# Side-chain swaps in a minibinder against a ProQ/FINO family protein

The target is a ProQ/FINO family protein from Ectothiorhodospira haloalkaliphila.

Target sequence: MTQVPPLNARQRRIHARKQAIKWLKQRWPRVFAGQPVPLSLGANERILQARLEDPQAPPARSVKDALRWWVNQPPYLRRVAAGQPRRDLEGQEVEPVTSEHQAYARIRYREIKRRRDPEVATSGSS

Starting binder sequence: MSEELFKELLEEYKELLRIYGFKNSEAAFNVMFKIVAKATGGDPEKAEEIMERLMKLVEEEEDDDD

Predicted structure:
């Protein structure tokens, strides 16, 4: 039960992550500002490269944390699991989601649901 | 599937995670998924079930890392 004192190291990283998410939404609105879309393979590398060109960009650690958080959210996972096409940073469809990646997303999505609804996880174990 | 086969798959998955350097890594998953699919006769739905069991066991042995 944490009061609101000055931020500790973990809270500072979370705050920095939120600022990086804001930067992603501003910089590439077609893929980050609305409903999530599966990202093209290599999007992380392109985003980190673009960071080097923007003097106002967040630190690399913050951007990596933001991307990890984004791709693990249920709305993102649901779209990957459904096989929606991957889009580049300009919003253009560039490649399919492989069946392996769809399976990964389904497993992650069920894991999140199991934690929130243990009844479903219990009845589905087989 | 036999308990022996499942244990072999679990050990192989743990080795892949060591090699790729990140538990529950998507890259290690992709490699292991193909291995499991071959071991189960090419049935991707069965492979997904087995992969989910493997991932749960690995997570139970380790912390919740990102």
């Amino acid at each position: 039960m944490t009061q609101v004192p000055p931020l500790n190291a973990r809270q500072r990283r979370i705050h920095a992550r939120k600022q990086a998410i804001k930067w992603l939404k501003q910089r590439w609105p077609r893929v980050f500002a609305g409903q999530p879309v599966p990202l093209s393979l290599g999007a992380n590398e392109r985003i980190l490269q673009a960071r080097l060109e923007d003097p106002q960009a967040p630190p690399a650690r913050s951007v990596k944390d933001a991307l990890r958080w984004w791709v693990n959210q249920p709305p993102y996972l649901r779209r990957v699991a459904a096989g929606q096409p991957r889009r580049d940073l300009e919003g253009q469809e560039v490649e399919p989601v492989t069946s392996e990646h769809q399976a990964y997303a389904r497993i992650r999505y069920r894991e999140i649901k199991r934690r929130r609804d243990p009844e479903v996880a219990t009845s589905g174990s087989s | 599937m036999s308990e022996e086969l499942f244990k072999e798959l679990l050990e192989e998955y743990k080795e892949l995670l060591r090699i790729y350097g990140f538990k529950n890594s998507e890259a290690a998953f992709n490699v292991m998924f193909k291995i499991v699919a071959k071991a189960t006769g090419g049935d991707p739905e069965k492979a997904e079930e087995i992969m989910e069991r493997l991932m749960k066991l690995v997570e139970e042995e380790e912390d919740d890392d990102d």

All structures and binding outcomes described here are computed, and none has been checked by experiment.

## Trial 1: F29→M + E59→R + D64→G

In the starting binder, F29 on helix 2 rests against target A103, Y104 and I107. On helix 3, E59 forms a salt bridge with target R108 but lies near the like-charged E111, while D64 has no steady partner.

The swaps are predicted to diminish binding, so the starting design remains the parent sequence, the one on which further swaps are made. The binder shifts, and R59 pairs with target E111 at the price of lying near R108. M29 reaches only target Y104, suggesting that a flexible chain replaces the broad ring poorly.

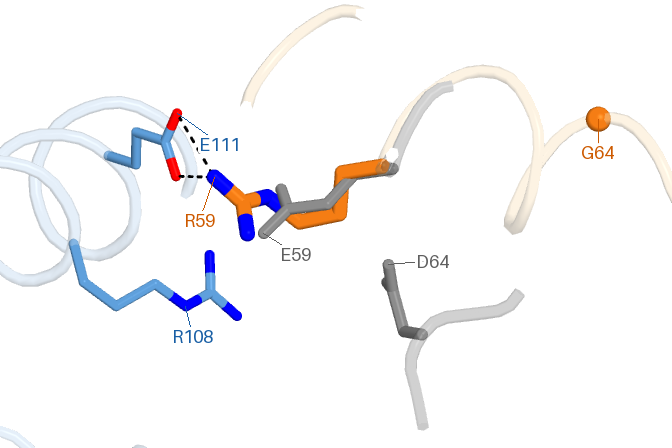
E59→R and D64→G with target R108 and E111, the old binder overlaid on the new pose; old side chains are gray, new ones orange and target residues blue. Each close-up shows one of several predicted models, with close polar atoms joined by dashes; the description keeps to bonds found in a majority of the models.

## Trial 2: M55→Y + K56→N

On binder helix 3, M55 touches target Y104 and I107, and K56 holds a positive charge close to target R114.

This variant is a better predicted binder and becomes the parent sequence. Y55 lies against target I107 and E111, hydrogen-bonding to the latter, and N56 hydrogen-bonds to R114. Binder E59 loses its bridge to target R108, but the new hydrogen bonds and the relief of repulsion plausibly outweigh that.

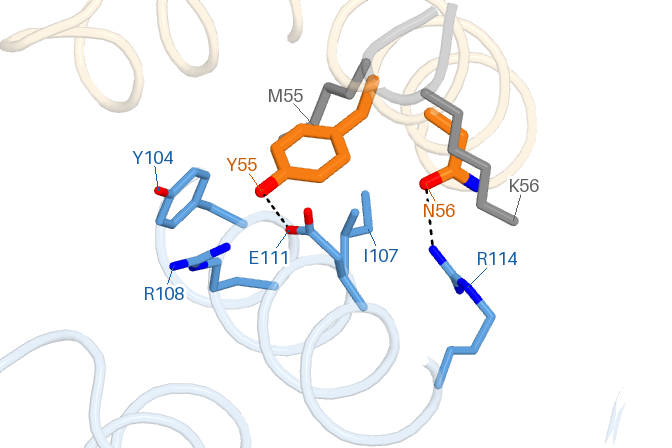
M55→Y and K56→N beside target Y104, I107, E111 and R114.

## Trial 3: E52→K + Y55→R + N56→K

Binder E52 touches target I107 and bridges to R110 and R114, while Y55 and N56 supply the hydrogen bonds to target E111 and R114.

The swaps are predicted to impair binding severely and are dropped. No reliable bound arrangement emerges. Three added positive charges facing an arginine-rich target helix probably turn attraction into repulsion.

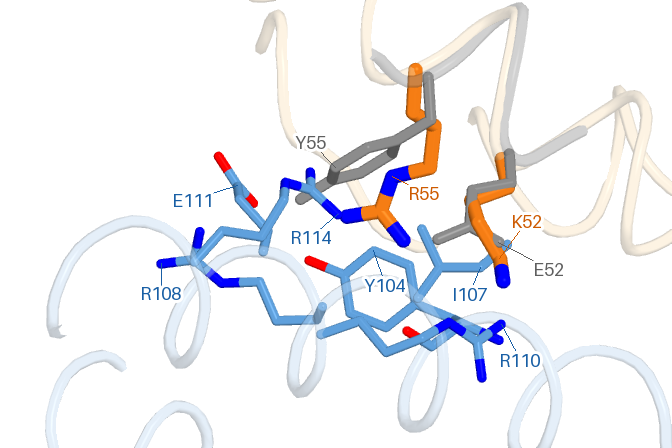
Y55→R and E52→K overlaid on the parent's pose, near target I107, R110, E111 and R114.

## Trial 4: K23→R + E26→D

K23, in a binder loop, has a backbone hydrogen bond with target R68. E26, on helix 2, leans on target Y104.

Although both charges are preserved, the result is a poorer predicted binder, and the parent sequence stands. R23 has no lasting contact, D26 still touches target Y104, and binder Y55 gains a hydrogen bond to target R108. The lost loop contact or the shorter reach of aspartate could be responsible.

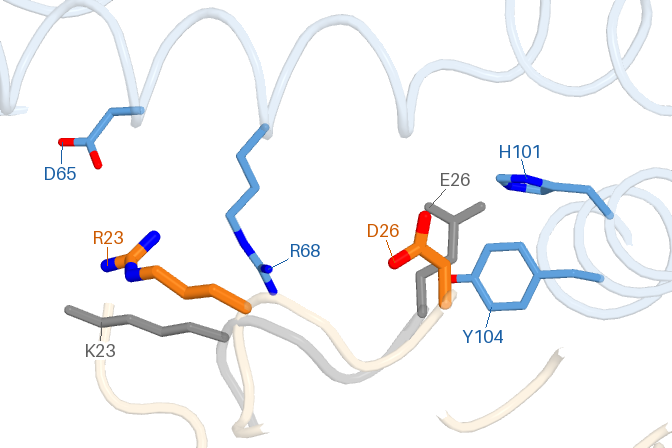
E26→D and K23→R with target D65, R68, H101 and Y104.

## Trial 5: E48→W + E52→R

On binder helix 3, E48 touches target A103 and I107 and forms salt bridges with R106 and R110. One turn along, E52 pairs with target R110 and R114.

Predicted binding is greatly diminished, and neither swap is kept. The variant cannot be placed with confidence, likely because tryptophan cannot form salt bridges and the new arginine would face its own charge.

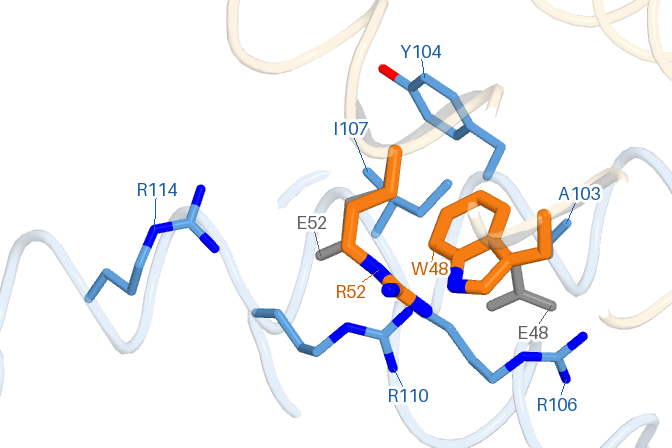
E48→W and E52→R overlaid on the parent's pose, near target R106, I107, R110 and R114.

## Trial 6: E48→F + M51→L + E59→T

Binder E48 bridges to target R106 and R110, M51 only grazes target I107, and E59 sits against the like-charged target E111.

This combination is a far poorer predicted binder and is set aside, with no dependable model of the complex. As in trial 5, losing the acid at position 48 is a likely cause, though neither trial isolates it.

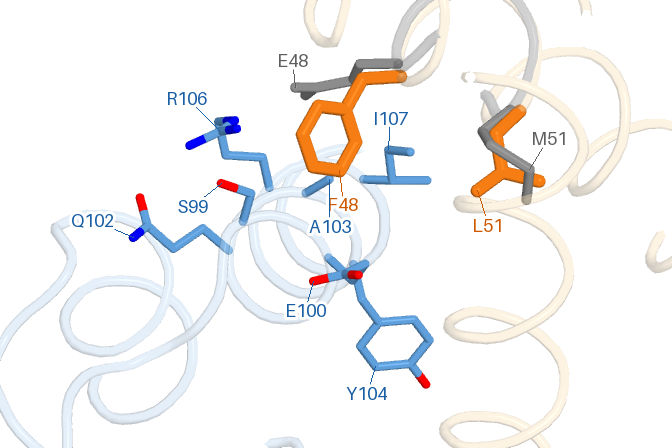
E48→F and M51→L overlaid on the parent's pose, near target A103, Y104, R106 and I107.

## Trial 7: E26→R + N56→A

Binder E26 contacts target Y104, and N56 hydrogen-bonds to target R114.

Replacing them is predicted to diminish binding sharply, so the parent sequence stays. In a shifted pose, R26 still meets target Y104, A56 finds no partner, and the hydrogen bond from binder Y55 moves from target E111 to R108. Alanine's lack of a polar group and the extra positive charge near a basic surface may both contribute.

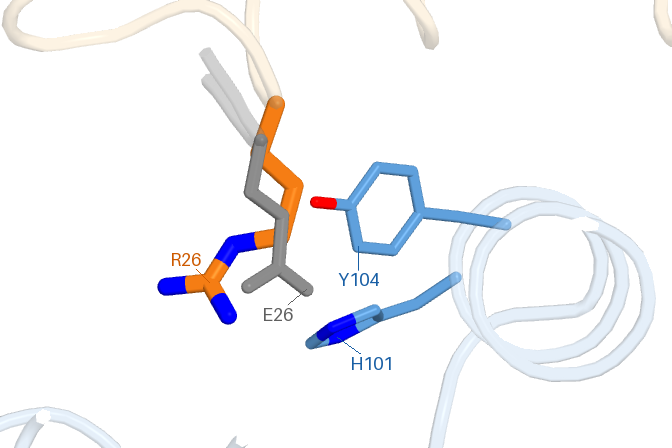
E26→R beside target H101 and Y104.

## Trial 8: F29→R + E52→F

Binder F29 covers target A103, Y104 and I107, while E52 touches I107 and pairs with target R110 and R114.

The pair is predicted to impair binding and is discarded. The binder adopts a different pose, with R29 disengaged and F52 against target Q35, P36, W69, W70, Q73 and P75. The original site presumably disfavors a charge on its nonpolar patch and a ring in place of an acid.

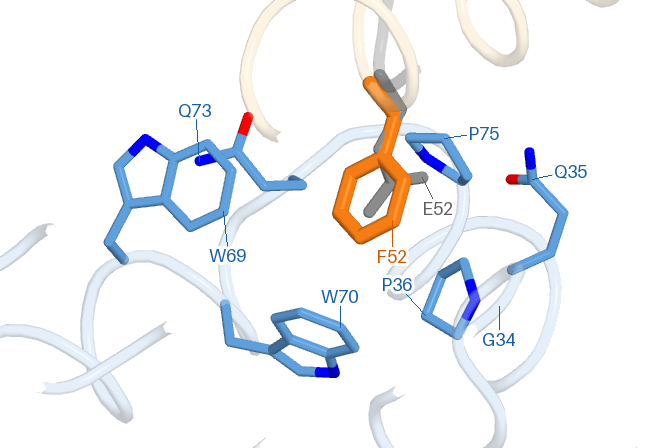
E52→F with target Q35, P36, W69, W70, Q73 and P75, the old binder overlaid on the new pose.

## Trial 9: N30→L + Y55→M + E59→D

N30, on binder helix 2, touches target E100 and hydrogen-bonds to H101. Binder Y55 contacts target I107 and bonds to E111, which binder E59 also touches.

The variant is a poorer predicted binder and is not carried forward. L30 rests on target E100 and H101, M55 keeps only I107, and D59 remains near E111. Target E111 thus loses a hydrogen-bond donor while keeping an acidic neighbor, which may explain the decline.

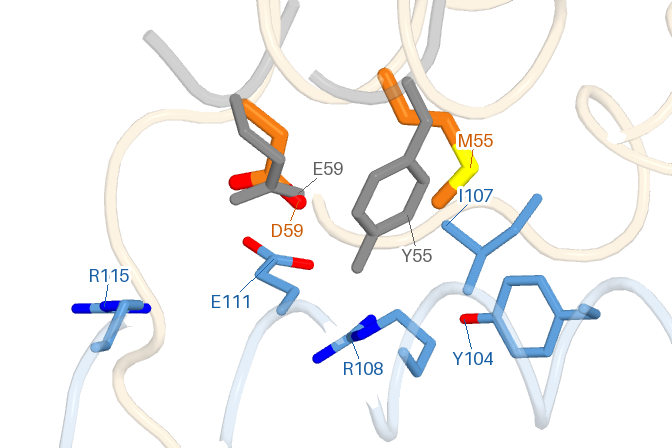
Y55→M and E59→D near target I107, R108, E111 and R115.

## Trial 10: K23→Q + F29→L

Binder K23 links to target R68 through a backbone hydrogen bond, and F29 spans target A103, Y104 and I107.

These swaps are predicted to impair binding greatly, leaving the parent sequence in place. No trustworthy pose is found. Leucine may cover the patch less well than phenylalanine, in line with trials 1 and 8, but the loop swap could also matter.

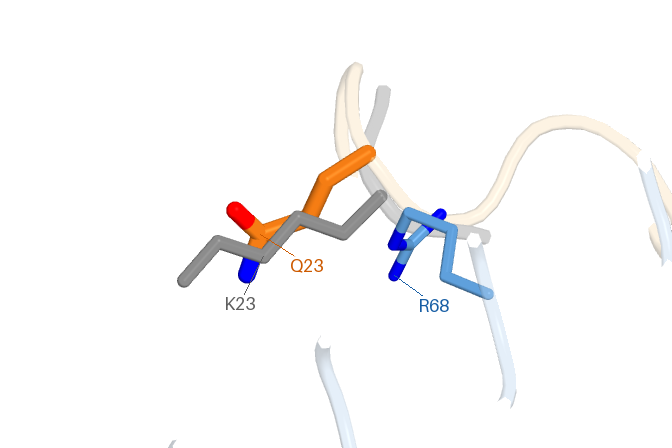
K23→Q overlaid on the parent's pose, near target R68.

## Trial 11: N30→V + P44→F

Binder N30 contacts target E100 and hydrogen-bonds to H101. P44, early in helix 3, makes no steady contact.

Together the swaps are predicted to boost binding, and both enter the parent sequence. V30 fits against target E100 and H101 without the hydrogen bond, F44 reaches target S99, and binder E26 now touches H101 too. The gain probably reflects broader packing at this end of the target helix.

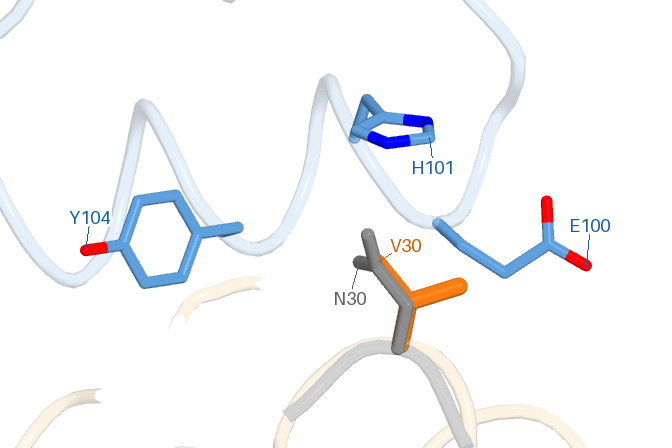
N30→V beside target E100, H101 and Y104.

## Trial 12: F33→I + K34→R + E59→R

On binder helix 2, F33 touches target E100 and A103, and K34 touches E100. Binder E59 still lies against the acidic target E111.

The set is predicted to improve binding and gives a new parent sequence. R34 forms a salt bridge with target E100, and R59 forms one with E111 despite the nearby target R108 and R115. I33 keeps only E100, while binder F44 extends onto target E100 and A103. Better charge pairing is a likely reason. E59→R also appeared in trial 1, which suggests that the loss there came from its companion swaps or its different background.

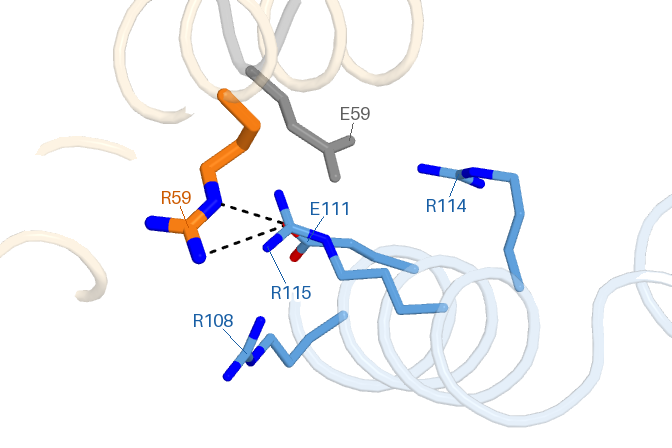
E59→R among target R108, E111, R114 and R115.

## Trial 13: E26→Q + Y55→M + V58→A

Binder E26 lies against target H101 and Y104, Y55 engages target I107 and E111, and V58 has no regular partner.

Predicted binding is diminished, and the swaps are dropped. Q26 adds a hydrogen bond to target H101, but M55 touches only I107. The links from binder N56 to target R114 and from binder D63 to target R115 also disappear. Y55→M is shared with trial 9, pointing to a role for the tyrosine.

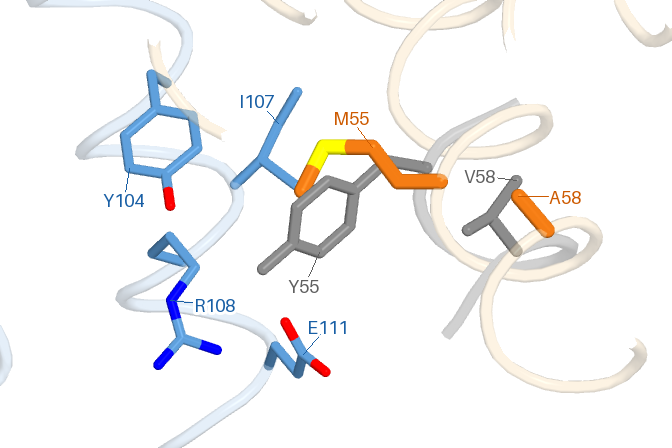
Y55→M and V58→A near target Y104, I107, R108 and E111.

## Trial 14: E26→L + F29→Y + E48→P

Binder E26 and F29 together cover target H101, A103, Y104 and I107. E48 touches target A103 and bridges to R106 and R110.

A much poorer predicted binder results, and the parent sequence is retained. There is no credible pose to inspect. Proline removes the acid and may distort helix 3, while the added hydroxyl at position 29 may suit the nonpolar patch badly.

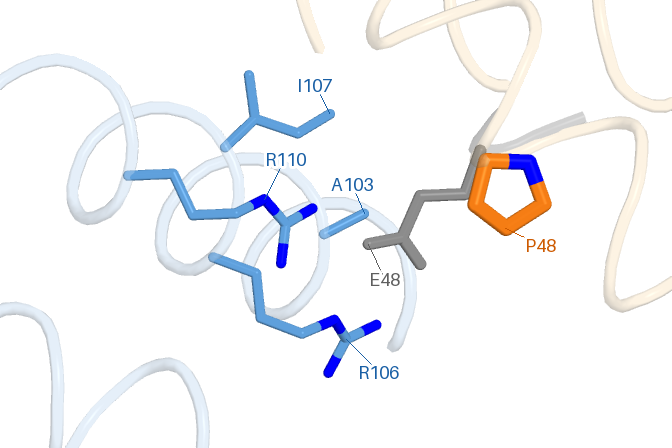
E48→P overlaid on the parent's pose, near target A103, R106, I107 and R110.

## Trial 15: I19→L + A39→V + D64→A

I19, A39 and D64 lie on binder helices 1, 2 and 3, respectively, and none consistently touches the target.

Predicted binding is essentially unchanged, and the parent sequence stays as it is. The new residues make no steady contacts either, as expected for positions outside the interface.

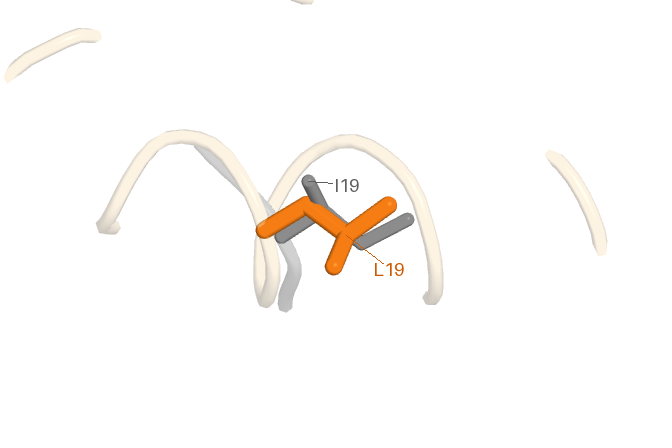
I19→L, with no target residue close enough to be drawn.

## Trial 16: E62→A + D63→E

Near the end of binder helix 3, E62 has no stable contact, whereas D63 forms a salt bridge with target R115.

The swaps are predicted to diminish binding drastically and are not kept. The variant has no well-defined placement. A longer acid may pair less well with R115, and E62→A removes a negative charge, but the contacts hardly explain so large an effect.

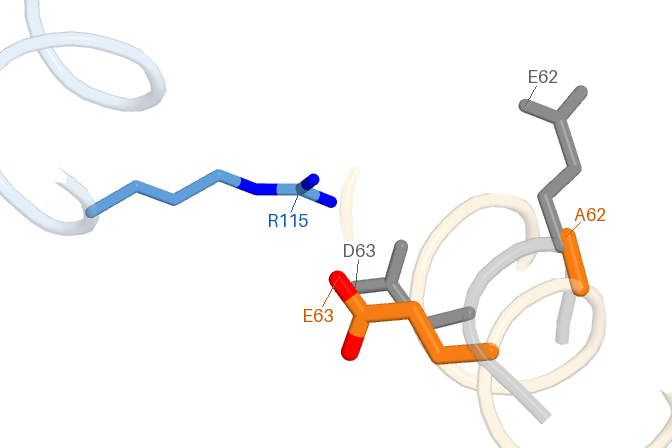
D63→E and E62→A overlaid on the parent's pose, near target R115.

## Trial 17: K23→G + D63→E

In this parent sequence, loop residue K23 no longer has a steady target contact. Binder D63 pairs with target R115.

The variant is a far poorer predicted binder, again without a reliable pose, and is rejected. Suspicion falls on D63→E, shared with trial 16, although glycine could also loosen the loop.

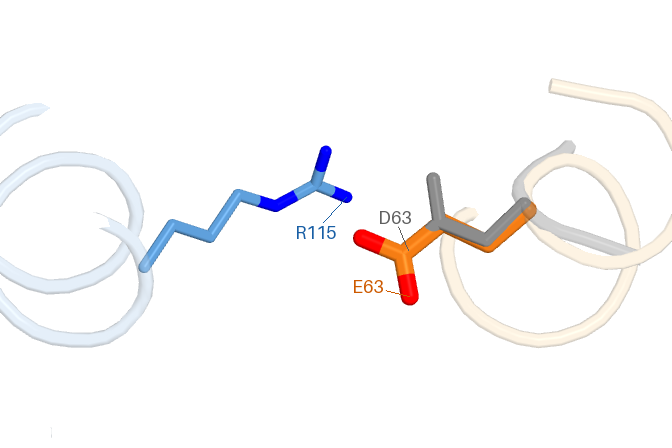
D63→E overlaid on the parent's pose, beside target R115.

## The design carrying N30→V + F33→I + K34→R + P44→F + M55→Y + K56→N + E59→R

The best design combines the swaps of trials 2, 11 and 12. It is a far better predicted binder than the starting sequence, and its interface is modeled with confidence.

Final binder sequence: MSEELFKELLEEYKELLRIYGFKNSEAAFVVMIRIVAKATGGDFEKAEEIMERLYNLVREEEDDDD

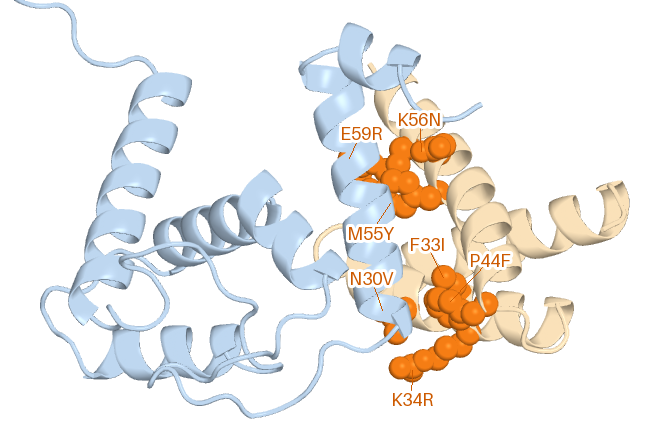
The whole final complex, with the target pale blue, the binder pale orange and the side chains that differ from the start as orange spheres.

The predictions favor a binder whose helices 2 and 3 follow the chemistry of the target's helical stretch from S99 to R115. Because every trial combines swaps, the preference at any one position is an inference.

At one end, they favor nonpolar V30, I33 and F44 around target S99, E100, H101 and A103, with R34 pairing with target E100. In the middle, they favor phenylalanine at binder position 29 over target A103, Y104 and I107, with E26 alongside on target H101 and Y104.

Along helix 3, they favor complementary polar groups: the acids E48 and E52 for target R106 and R110, neutral N56 for target R114, and the short acid D63 for target R115. Target E111 is served by the hydroxyl of binder Y55 and the positive charge of R59.

Swaps to avoid, on these predictions, are those that remove the acids at 48 and 52, replace F29 or Y55, or crowd positive charges into positions 52, 55 and 56. Even conservative swaps such as E26→D and D63→E warrant caution. Added positive charge appears most useful where a target acid is there to receive it.